The surface covered by this binder was a mostly helical face of Campylobacter acyl carrier protein, together with the loops at its edge. The binder was a nanobody, a single antibody domain whose framework carries the variable loops CDR1, CDR2 and CDR3. All structures and binding outcomes described here were predicted by computer, and none was measured.

Target sequence: MDKKIAKFKDTIECDEPITPQTPLDSLAEWDSMGKISTIVMLADDYNHTLTYDELKELKVVGDILDLMNE

Starting nanobody: EVQLVESGGGLVQPGGSLTLSCAASGFSFRILASAWYRQAPGKKRELVAGITKGGNIRYMDSVKGRFTISRDNAKNSVYLQMNSLRAEDTAVYYCATQIEIEDEDGEGQKLLLWGQGTLVTVSS

Residues are numbered sequentially along each chain, not by an antibody scheme. Each round applied mutations to the best design so far, called the reference, and compared the variant with it. The starting nanobody was the initial reference, and it could not be placed reliably on the target.

Round 1 made the mutation A33→K in CDR1, where the alanine had no assignable contacts. The calculation disfavored it. The variant's placement was also uncertain, so there were no contacts to explain why a long, charged side chain did worse than a small one.

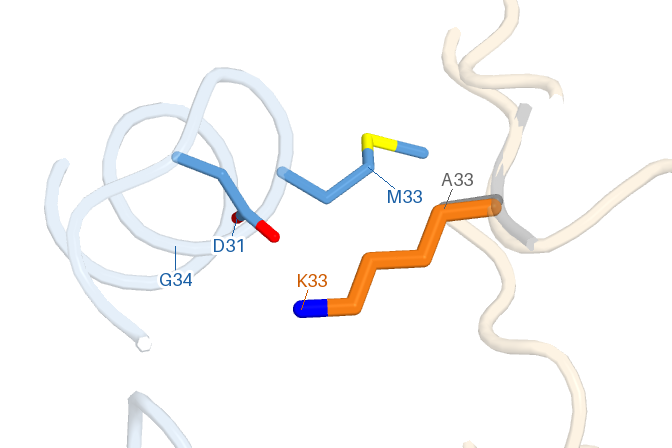
A33→K with the old binder laid onto the new pose, showing the old side chain in gray, the new one in orange and target D31, M33 and G34 in blue. These views use one predicted model apiece and draw its polar contacts as dashes; only those that persist from model to model count as bonds in the text.

Round 2 combined T52→F and R58→K in CDR2, neither old residue having a known partner. Computed binding went down. The pair added an aromatic ring and exchanged one positive group for another, but the complex stayed ill defined and the loss could not be assigned to either mutation.

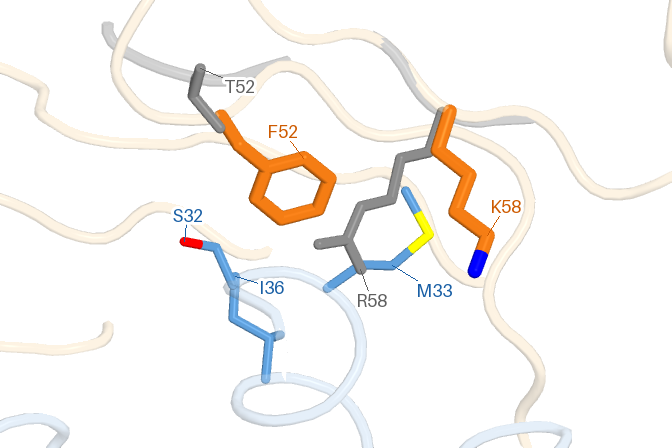
T52→F and R58→K near target S32, M33 and I36, with the old binder laid onto the new pose.

Round 3 paired A35→F in CDR1 with L112→W in CDR3, again without established contacts to start from. Together they were predicted to weaken binding. Both added aromatic bulk, though without a dependable pose it was unclear whether either caused crowding.

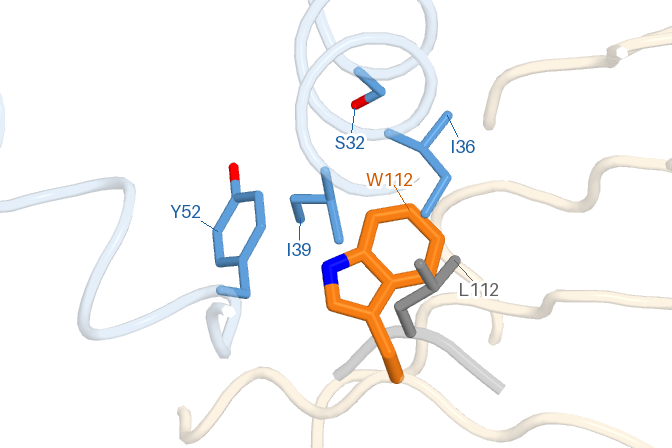
L112→W with target S32, I36, I39 and Y52.

Round 4 tested R58→M alone, replacing an arginine whose partners were unknown. This mutation was disfavored. Methionine kept much of the length but none of the charge, which hinted that the charge was useful, although no reliable pose supported that reading.

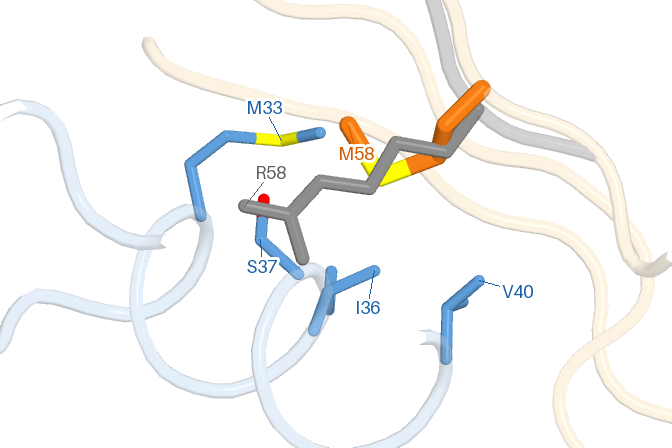
R58→M near target M33, I36, S37 and V40, with the old binder overlaid on the new pose.

Round 5 removed a CDR2 side chain of undetermined contacts through N56→G. Computed binding stayed about level, and the mutation was not kept. The nanobody still had no settled position, and nothing suggested that the amide mattered.

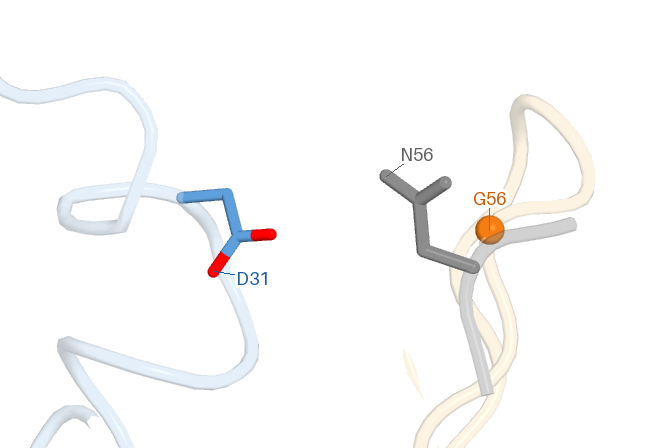
N56→G with target D31.

Round 6 introduced G50→E in CDR2, at a glycine that could not be located relative to the target. Computed binding fell. The pose remained uncertain, but glycines often occupy places with little room for a side chain, which was one possible cause.

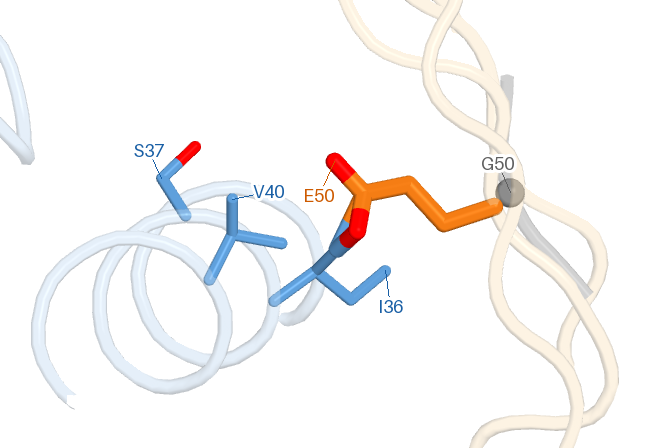
G50→E near target I36, S37 and V40, with the old binder laid onto the new pose.

Round 7 changed the same glycine by G50→P. The calculation disfavored this too and gave no trustworthy contacts. Proline restricts the backbone and removes its amide hydrogen, so the two results together suggested a need for glycine's small size or flexibility.

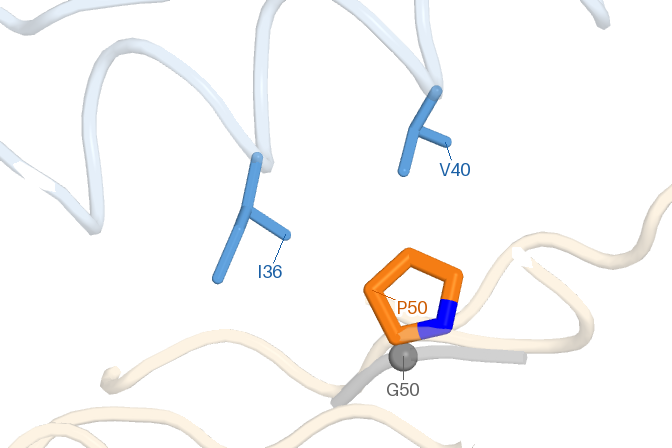
G50→P near target I36 and V40, with the old binder overlaid on the new pose.

Round 8 reversed a charge in CDR3 with K110→E, at a lysine without defined contacts. The mutation was predicted to strengthen binding, and the variant became the reference. The nanobody now took a well-defined position, with its E110 against target Y52. Because target K35 and K56 lie in that neighborhood, the old lysine may have been repelled there.

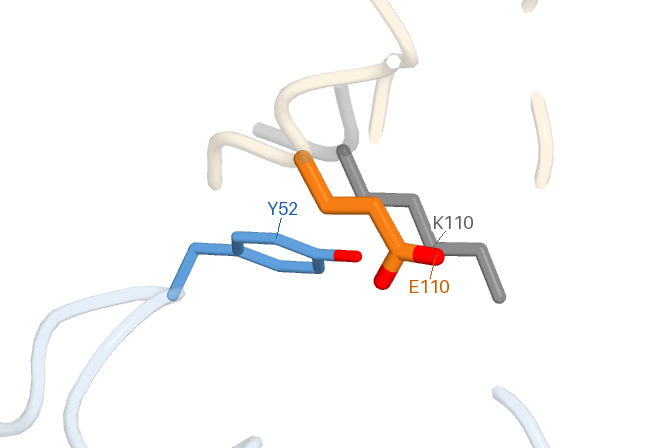
K110→E with target Y52.

Round 9 made Q98→L in CDR3, where the glutamine had hydrogen-bonded to target S32 and rested on target I36. Computed binding went up, and L98 joined E110 in the reference. The leucine lay against target Y52, while binder E110 gained a salt bridge to target K56 and came close to the like-charged target D53. A nonpolar side chain probably suited this partly hydrophobic patch well enough to offset the lost hydrogen bond, and the new salt bridge may have helped.

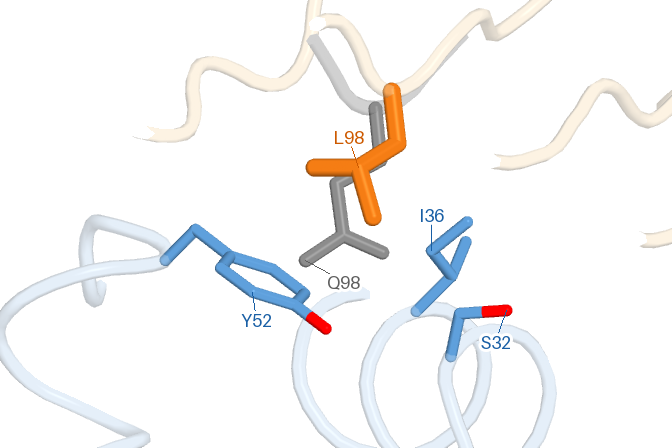
Q98→L with target S32, I36 and Y52.

Round 10 combined R58→Y with Q109→N in CDR3. The arginine had formed a salt bridge with target D31 and leaned on target M33, while the glutamine only grazed target D53. The pair was disfavored. Binder Y58 kept the M33 contact and hydrogen-bonded to D31, and N109 stayed at the fringe of D53. Losing the salt bridge was a plausible cause, in line with R58→M, but the two mutations were not separated.

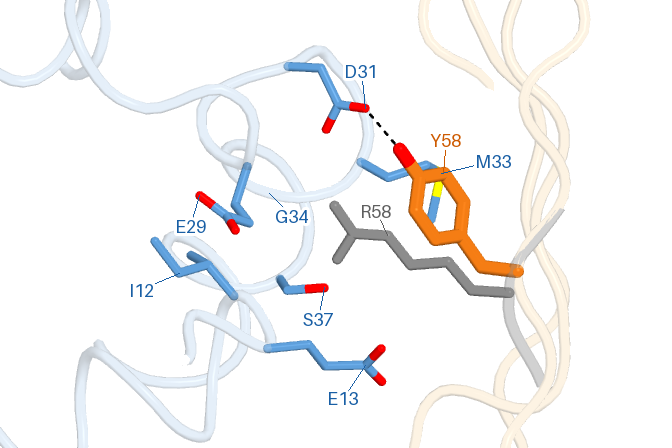
R58→Y with nearby target residues, including E13, E29, D31 and M33.

Round 11 tried N56→S, at an asparagine that just brushed target D31. Predicted binding was essentially unchanged, and the reference stood. The serine made no consistent contact with the target. As with the earlier glycine, this pointed to a peripheral position that contributed little.

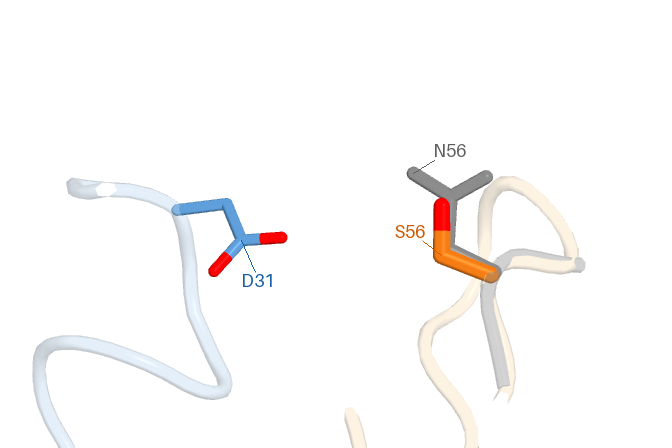
N56→S with target D31.

Round 12 repeated G50→E on the current reference, in which the glycine lightly touched target M33. It was again predicted to weaken binding. The glutamate pressed against M33, and binder A35 and L47 lost their contacts with that methionine. Binder R58 also switched its salt bridge from target D31 to target E13. The glycine apparently left a hollow for M33, and filling it with a charged group disturbed the surrounding interface.

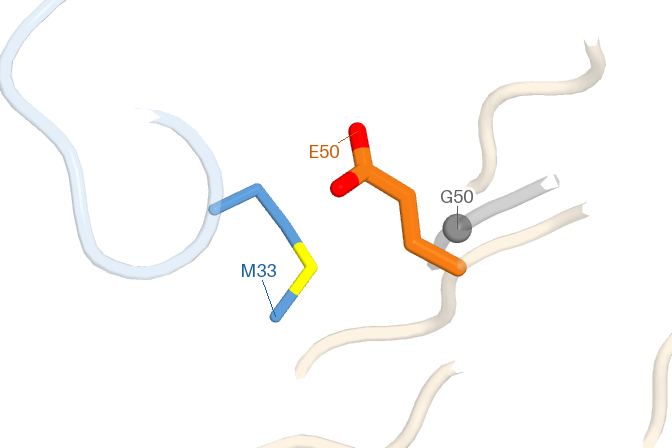
G50→E with target M33.

Round 13 made I51→M at the next CDR2 position, where the isoleucine had only marginal contact with target M33. The calculation had no clear preference, so isoleucine stayed. Methionine was equally marginal, probably because this side chain faces mainly into the nanobody, where either hydrophobic residue could serve.

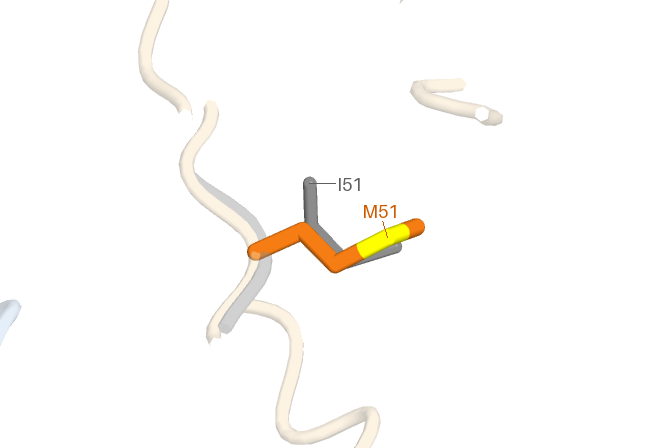
I51→M, with no target residue near enough to be drawn.

Round 14 introduced E110→Y. The glutamate had lain against target Y52 and K56, forming a salt bridge with the latter while sitting near the negative target D53. Computed binding held about steady, and E110 was retained. The tyrosine contacted target K35, Y52 and L55, while binder A33 settled onto target S32 and M33 and binder L98 reached target I36. Broader packing and relief from D53 may have balanced the lost salt bridge. A negative charge thus seemed dispensable here, and the gain in round 8 may have owed much to removing the lysine.

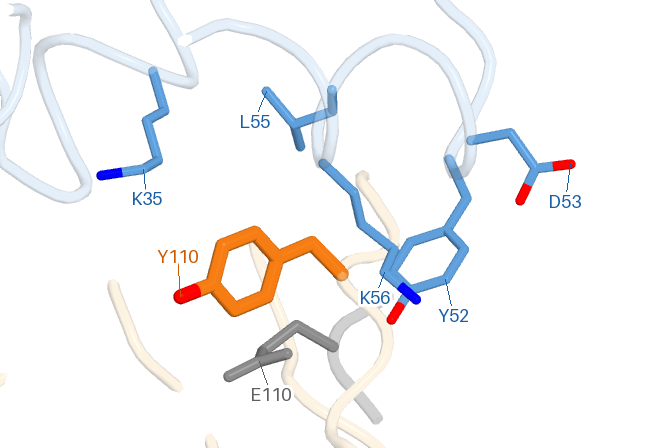
E110→Y with target K35, Y52, D53, L55 and K56.

Round 15 tested L112→W by itself, replacing a leucine nestled against target I36 and I39. Computed binding dropped sharply. The tryptophan kept I36 but left I39, touching target M33 and Y52 instead. In the binder's framework, Y37 gained hydrogen bonds to the side chain and backbone of target S37, and W114 met target I36. The large ring probably forced the interface into a poorer fit, a reminder that added contacts need not mean a better design.

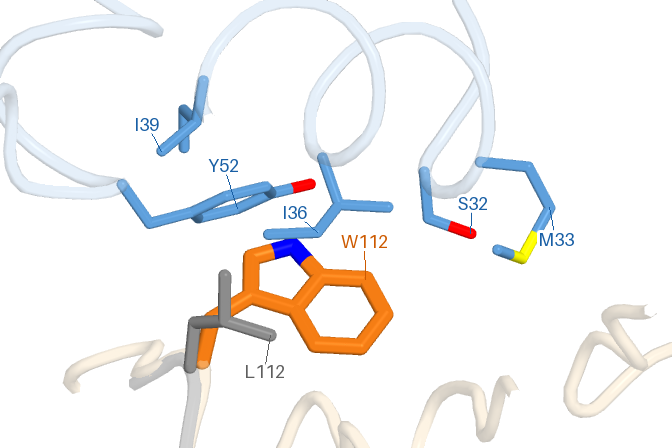
L112→W with target S32, M33, I36, I39 and Y52.

Round 16 paired S34→M in CDR1 with G108→E in CDR3. The serine had scarcely reached target M33, and the glycine had no lasting target contact. The calculation strongly favored the pair, and both entered the reference. Neither new side chain engaged the target more than its predecessor, but other contacts shifted. Binder A33 met target S32, binder L98 left target Y52 and gained S32 and K35, and binder E110 moved away from target Y52 and D53.

Direct contacts at the mutated sites did not explain so large a gain. Position 34 usually points into a nanobody's core, where methionine might support CDR1, and replacing a glycine might stiffen CDR3. Both ideas were inferences, and neither mutation was tested alone.

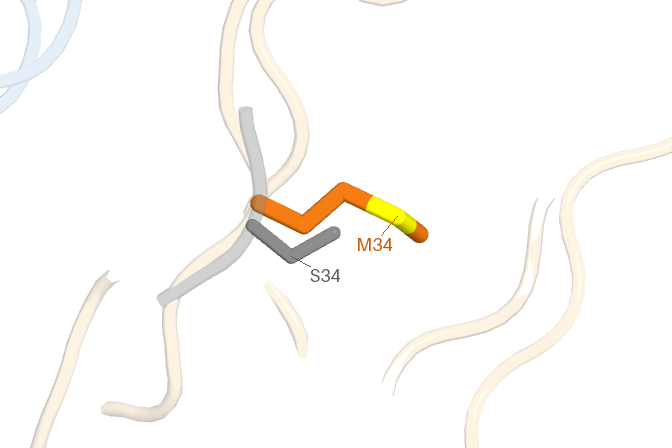
S34→M, with no target residue close enough to appear.

Round 17 combined L98→Y and E110→L. The leucine had been seated on target S32, K35 and I36, and the glutamate by then formed a salt bridge with target K35. These mutations were predicted to weaken binding greatly and were dropped. Binder Y98 touched the same residues as the leucine had, while L110 lay on target Y52 with no salt bridge. Crowding at position 98, the lost charge pair or both could have been responsible, although the earlier tolerance of E110→Y cautioned against blaming charge alone.

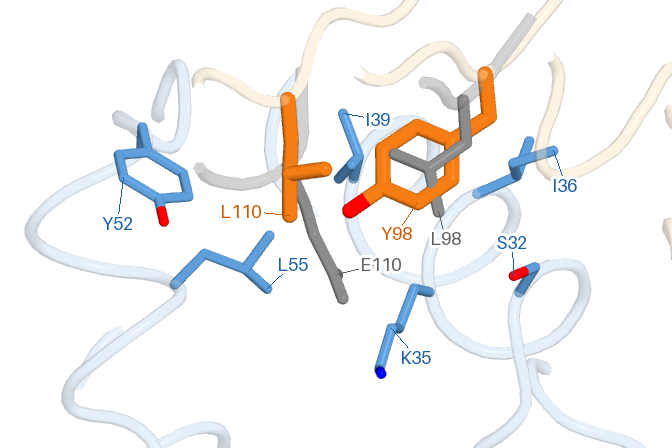
L98→Y and E110→L with target S32, K35, I36, I39, Y52 and L55.

The best design overall was the reference from round 16, carrying S34→M, Q98→L, G108→E and K110→E. Its computed binding was far stronger than that of the start, and its interface was predicted with confidence.

Final nanobody: EVQLVESGGGLVQPGGSLTLSCAASGFSFRILAMAWYRQAPGKKRELVAGITKGGNIRYMDSVKGRFTISRDNAKNSVYLQMNSLRAEDTAVYYCATLIEIEDEDGEEQELLLWGQGTLVTVSS

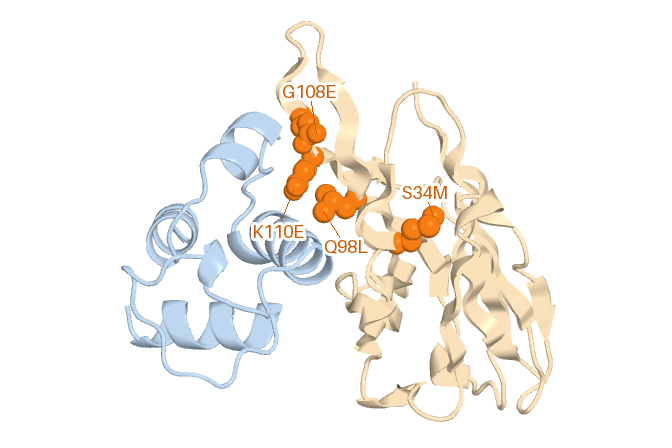
The whole final complex, with the target in pale blue, the binder in pale orange and the side chains that differ from the start as orange spheres.

Taken together, the predictions favored a binder that covered the target's hydrophobic strip of M33, I36, I39 and V40 without overfilling it. Target M33 was surrounded by binder A35, L47, T52 and R58, with G50 apparently leaving it room. Leucine suited binder position 98, over target S32, K35 and I36, and position 112, over target I36 and I39. The framework aromatics Y37 and W114 covered target V40, while the small binder A33 met target S32 and binder Q109 rested on target Y52.

Around that center, the favored design matched the target's charges. Binder R58, K44 and R45 paired with target D31, D45 and D44, respectively, and binder E107 and E110 paired with target K56 and K35, although only positions 58 and 110 among these were varied. The predictions also favored keeping binder M34 and E108 together, and they were indifferent to the substitutions tried at 51 and 56. They argued against lysine at binder positions 33 and 110, glutamate or proline at 50, replacing the arginine at 58 and, most strongly, tryptophan at 112 or the combination of tyrosine at 98 with leucine at 110.